# Side-chain changes in a minibinder against ferredoxin

The target is a ferredoxin from Pseudomonadota.

Target sequence: MIEDLPVVFKYHVFTCFQQRPPGHPRGSCMGAGAKPLWDRLQAKLNAQPNPDVSVTATGCLGFCRAGPLMVVYPEGVWYTPRTEADIDEILQSHFAEGKPVERLIIVPQP

Starting minibinder sequence: GGFSEMDYEDFAALSNDELREMMEEALEEARDLVERAMNGEVSEDEVYRYMDAGHALAVQYQIRFGREEAREAITQLFNMIHYAKAVVNQ

Every structure and every verdict on binding here comes from computation, not from measurement.

1. With tyrosine in place of Val59, on binder helix 3, predicted binding is essentially unchanged. Valine rests against the target's Trp78, and the larger ring keeps that contact while reaching Phe63. Elsewhere, the binder's hydrogen bond to the backbone of target Gly76 passes from Gln62 to Arg67, so gains and losses may cancel. The starting design remains the current lead.

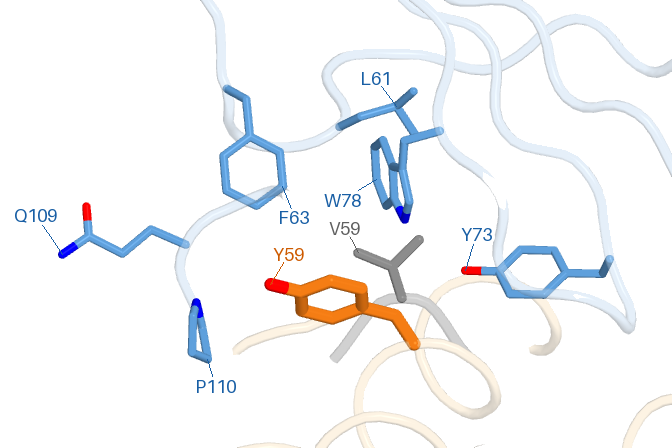
Tyrosine in place of Val59 near target Phe63 and Trp78, with the old side chain gray, the new one orange and target residues blue. Throughout, dashed lines are the polar contacts of just the one model drawn; the discussion ignores those that don't recur across predictions.

2. Tryptophan in place of Arg67 and valine in place of Asn79, both on binder helix 4, are predicted to destabilize the complex. Arg67 had hydrogen-bonded to the backbone of target Glu75 and lain against Gly76, whereas Asn79 only grazed the target's Leu5 to Val8 segment. The mutant cannot be placed reliably on the target, and neither change can be blamed alone.

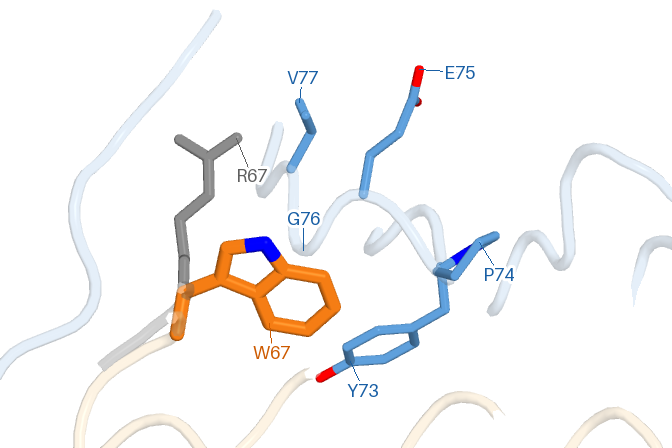
Tryptophan in place of Arg67, beside target Pro74, Glu75 and Gly76.

3. Phenylalanine in place of Val59 ranks about level with the current lead. The ring touches target Phe63 and Pro108 as well as Trp78, but binder Ile63, one helical turn away, loses its contacts with target Phe63 and Pro110. The two binder side chains may be competing for one nonpolar patch, leaving little net gain.

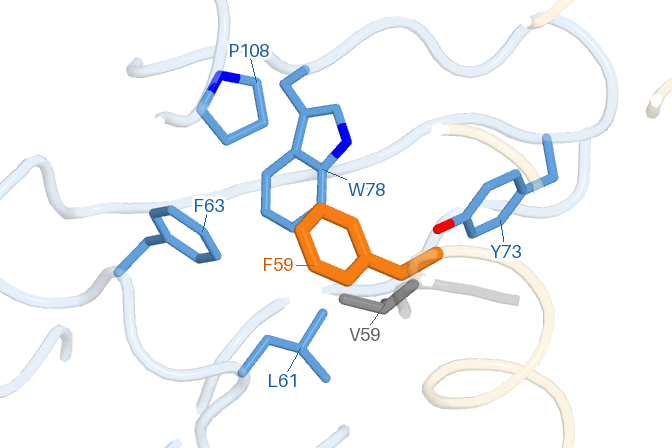
Phenylalanine in place of Val59, with target Phe63, Trp78 and Pro108.

4. Methionine in place of Val59, together with serine in place of Tyr83, leaves predicted binding about the same. The flexible methionine adds target Leu61 to the Trp78 contact. On helix 4, tyrosine had covered target Leu5, Pro6 and Val8, of which the small serine reaches only Leu5. The changes could offset each other or both matter little, and neither is kept.

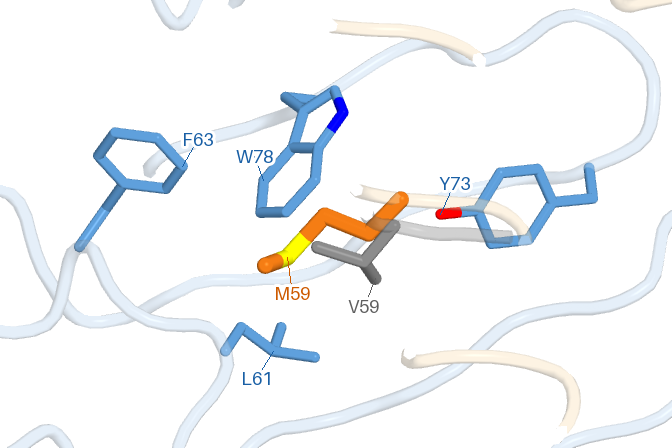
Methionine in place of Val59, near target Leu61 and Trp78.

5. Arginine in place of Thr75, on helix 4, is predicted to stabilize the complex. Both side chains lie against target Pro74, and binder Arg71 now joins them there, while binder Tyr8 leaves target Gly62. No salt bridge appears, so the benefit may come from the long aliphatic stem of arginine covering the proline more fully. This mutant becomes the current lead.

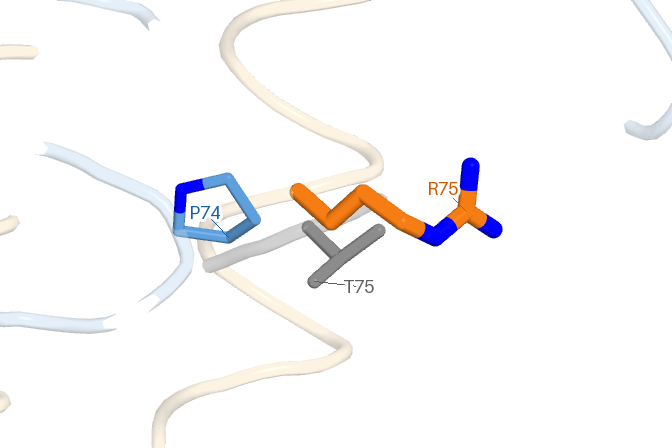
Arginine in place of Thr75, next to target Pro74.

6. Predicted binding is reduced by isoleucine in place of Arg75. Isoleucine still meets target Pro74, but binder Arg71 loses both Pro74 and Glu75, and new contacts from binder Tyr8 and Met51 do not compensate. Threonine and isoleucine are both short and branched near the backbone, which suggests that reach or flexibility matters more here than hydrophobicity. Arg75 stays.

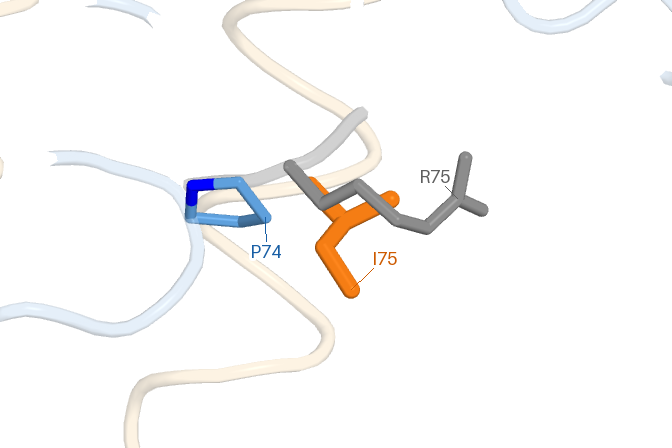
Isoleucine in place of Arg75, next to target Pro74.

7. The mutant with aspartate in place of His55, on helix 3, ranks lower. Histidine sits against target Phe14 and Thr58, both in strands, and the loop residue Leu61; with aspartate, no dependable arrangement of the complex emerges. A short carboxylate is costly to strip of water and probably substitutes poorly for a ring on this largely nonpolar surface.

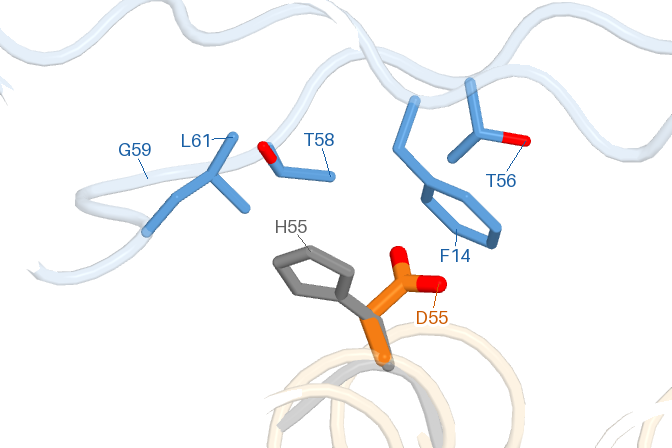
Aspartate in place of His55, overlaid on the current lead's pose near target Phe14, Thr58 and Leu61.

8. Arginine in place of Val59 is predicted to destabilize the complex. Valine's partner was target Trp78, but the mutant's placement is too uncertain to assign new contacts. Since tyrosine, phenylalanine and methionine were tolerated here, size alone is an unlikely cause; a charge among nonpolar target residues is more plausible.

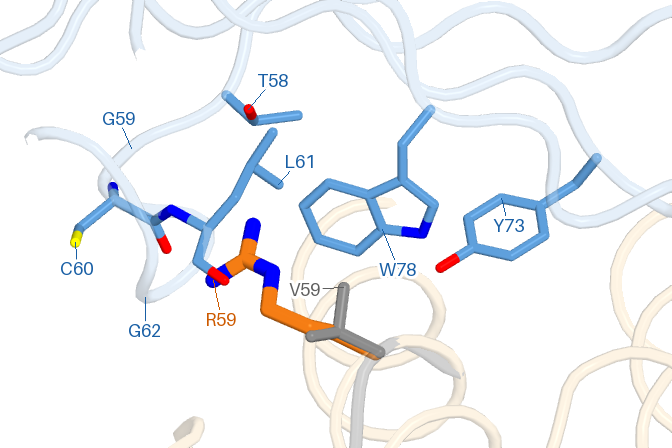
Arginine in place of Val59, overlaid on the current lead's pose near target Leu61, Tyr73 and Trp78.

9. With glycine in place of Arg67, predicted binding is reduced. The hydrogen bond to the backbone of target Glu75 and the contact with Gly76 disappear, glycine finds no lasting partner, and the binder shifts on the target. Arginine may help position the binder against this loop, although glycine could also loosen helix 4 itself.

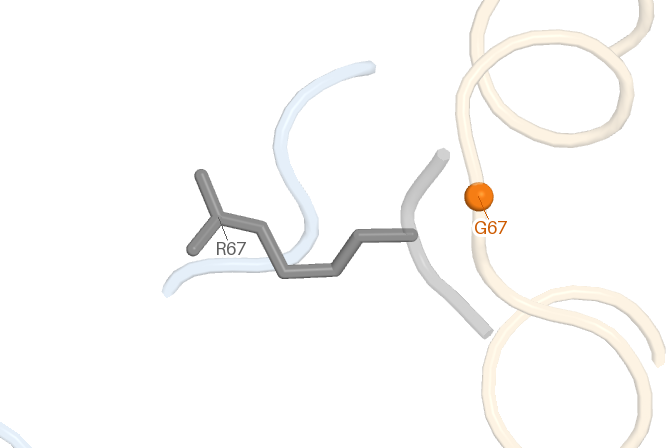
Glycine in place of Arg67, with the earlier binder superimposed on the mutant's pose.

10. A mutant combining arginine in place of His55 with lysine in place of Arg71 ranks lower. In the current lead, His55 contacts target Phe14, Thr58 and Leu61, and Arg71 contacts target Pro74 and Glu75. The mutant has no trustworthy binding geometry. This echoes aspartate at position 55, though the lysine's share cannot be separated out.

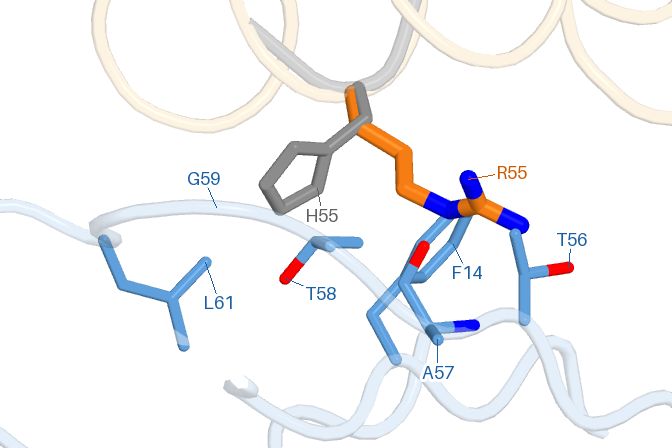
Arginine in place of His55, overlaid on the current lead's pose near target Phe14, Thr58 and Leu61.

11. Predicted binding is improved by tyrosine in place of Arg71 together with valine in place of Ile74. Both helix 4 positions keep their target partners: Pro74 and Glu75 for the tyrosine, Tyr73 and Pro74 for the valine. Binder Gln62 moves its hydrogen bond from the backbone of target Gly76 to that of Pro74. Aromatic rings often stack well on proline, and a smaller neighbor may let the helix settle, but the credit belongs to the pair. Both changes enter the current lead.

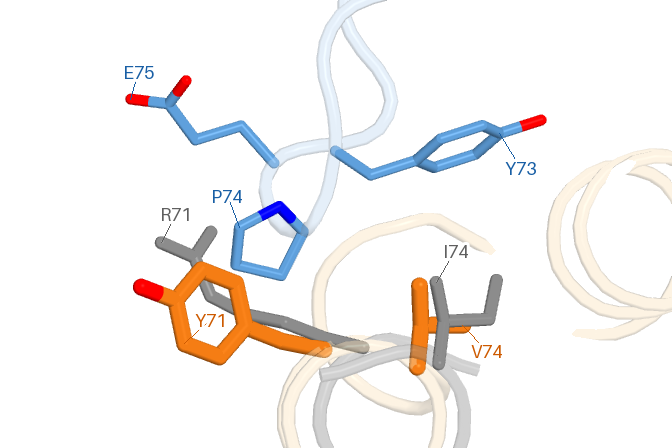
Tyrosine in place of Arg71 and valine in place of Ile74, with target Tyr73, Pro74 and Glu75.

12. Glutamine in place of Asp52, on helix 3, is predicted to stabilize the complex. Aspartate had no persistent partner, whereas glutamine lies against target Thr58 and hydrogen-bonds to it and to the backbone of Ala57. Binder Tyr48 also gains a bond to that backbone. Longer, neutral and able to donate hydrogen bonds, the amide seems better suited to this strand, and it is carried forward.

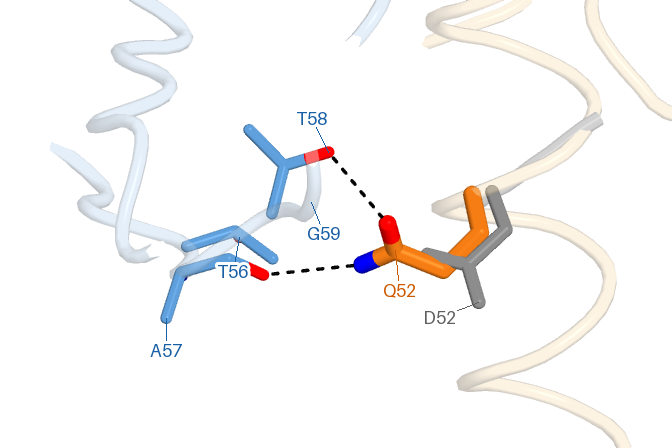
Glutamine in place of Asp52, alongside target Thr56, Ala57, Thr58 and Gly59.

13. With alanine in place of Tyr71 and isoleucine in place of Val74, the mutant ranks far lower. Alanine only brushes target Pro74 and loses Glu75, while isoleucine keeps valine's partners. On helix 3, binder His55 loses its contact with target Val71 and its backbone hydrogen bond to Tyr73, and binder Gln62 also slips off Tyr73. Removal of the ring is a plausible cause, since earlier leads carried Ile74, but it is not tested alone.

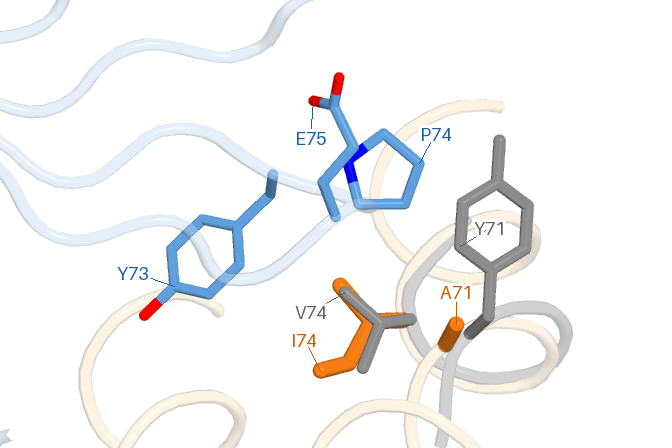
Alanine in place of Tyr71 and isoleucine in place of Val74, with target Tyr73, Pro74 and Glu75.

14. Threonine in place of Gln62, on helix 3, reduces predicted binding. Glutamine lay against target Tyr73 and hydrogen-bonded to the backbone of Pro74; threonine, apparently too short, holds neither. Hydrogen bonds from binder Tyr48 and His55 are lost too, and a new salt bridge between binder Arg31 and target Glu3 does not make up the difference.

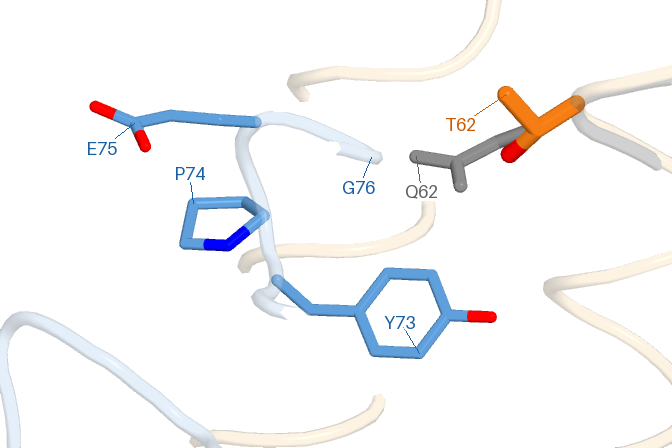
Threonine in place of Gln62, near target Tyr73, Pro74 and Gly76.

15. Alanine in place of Val59 ranks higher. Alanine still touches target Trp78, and its backbone now hydrogen-bonds to target Tyr73, while binder Gln52 adds a bond to the backbone of target Gly59. A small side chain may let helix 3 sit closer, which would fit the failure of larger residues to bring any gain here. This mutant becomes the current lead.

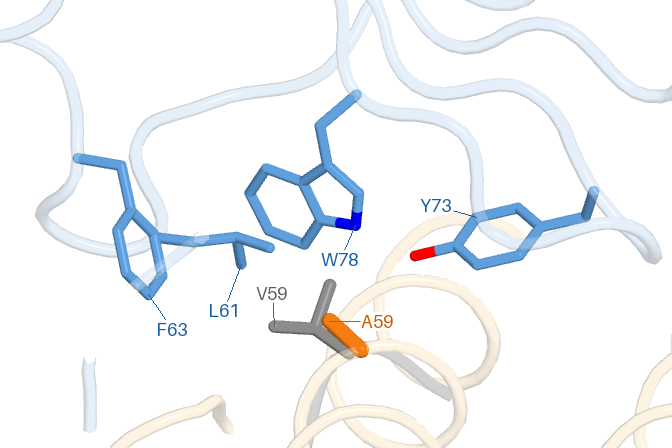
Alanine in place of Val59, with target Tyr73 and Trp78.

16. Leucine in place of Ala58 and isoleucine in place of Met80 are predicted to destabilize the complex greatly. Position 58 on helix 3 still meets target Tyr73, and position 80 on helix 4 still meets target Leu5. Their binder neighbors suffer, however: Ala59 loses its hydrogen bond to Tyr73, Gln62 its packing on that ring, and Val34 its contact with Leu5. Leucine may crowd the tyrosine, or isoleucine may disturb the packing around Leu5; the pair does not tell these apart.

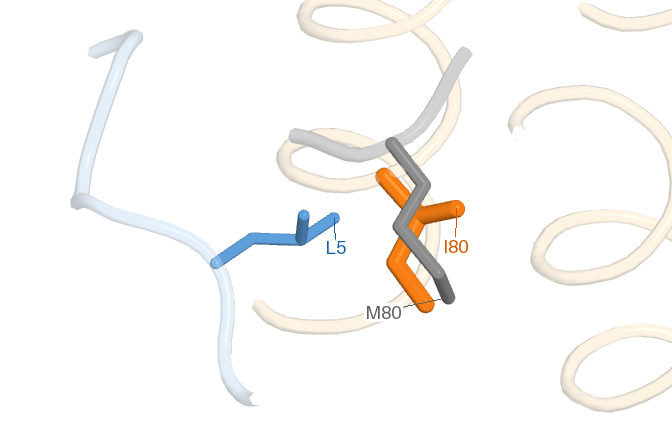
Isoleucine in place of Met80, beside target Leu5.

17. Predicted binding is practically unchanged with arginine in place of Ala73 and serine in place of His82, both on helix 4. Position 73 makes no sustained target contact in either form. Histidine touched target Phe9 and His12 and hydrogen-bonded to His12 and Ser54; serine keeps Phe9 and the bond to His12 and adds Val8, which may be enough. Neither change is adopted.

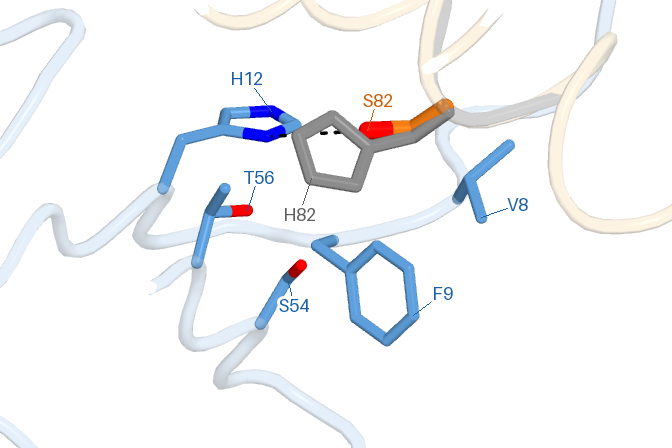
Serine in place of His82, among target Val8, Phe9, His12 and Ser54.

The best design overall is mutant 15, which carries Gln52, Ala59, Tyr71, Val74 and Arg75. It ranks far higher than the starting design, and its interface is predicted with confidence.

Final sequence: GGFSEMDYEDFAALSNDELREMMEEALEEARDLVERAMNGEVSEDEVYRYMQAGHALAAQYQIRFGREEAYEAVRQLFNMIHYAKAVVNQ

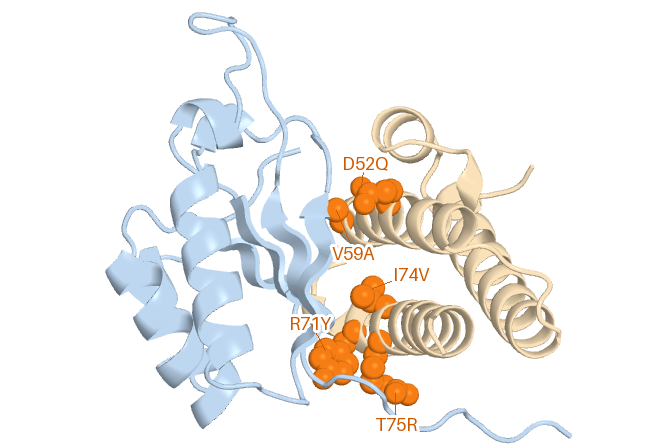
The final complex, with the target pale blue, the binder pale orange and side chains that differ from the start as orange spheres.

The predictions favor a binder whose helices 3 and 4 close around target Tyr73 and the loop from Pro74 to Gly76. On helix 3, they favor histidine at 55 against target Phe14, Thr58 and Leu61, followed by small residues at 58 and 59, with the clearer evidence for alanine at 59. Glutamines at 52 and 62 flank this core, long enough to hydrogen-bond to the target backbone at Ala57 and Gly59 on one side and Pro74 on the other.

On helix 4, they favor surrounding target Pro74 with the Tyr71 and Val74 pair and a long arginine at 75, while Arg67 lies beside target Gly76. Binder Phe78 covers target His12, Phe14 and Tyr73 in the model, though it is never varied. Binder positions 82 and 83 appear more forgiving, each accepting serine within a double mutant.

The predictions disfavor aspartate at 55, arginine at 59, short side chains at 62, 67 and 75, and, on the evidence of paired changes only, loss of the ring at 71 or added bulk at 58. Enlarging position 59 adds contacts without improving predicted binding, so close fit and well-placed hydrogen bonds appear to count for more on this surface than side-chain size.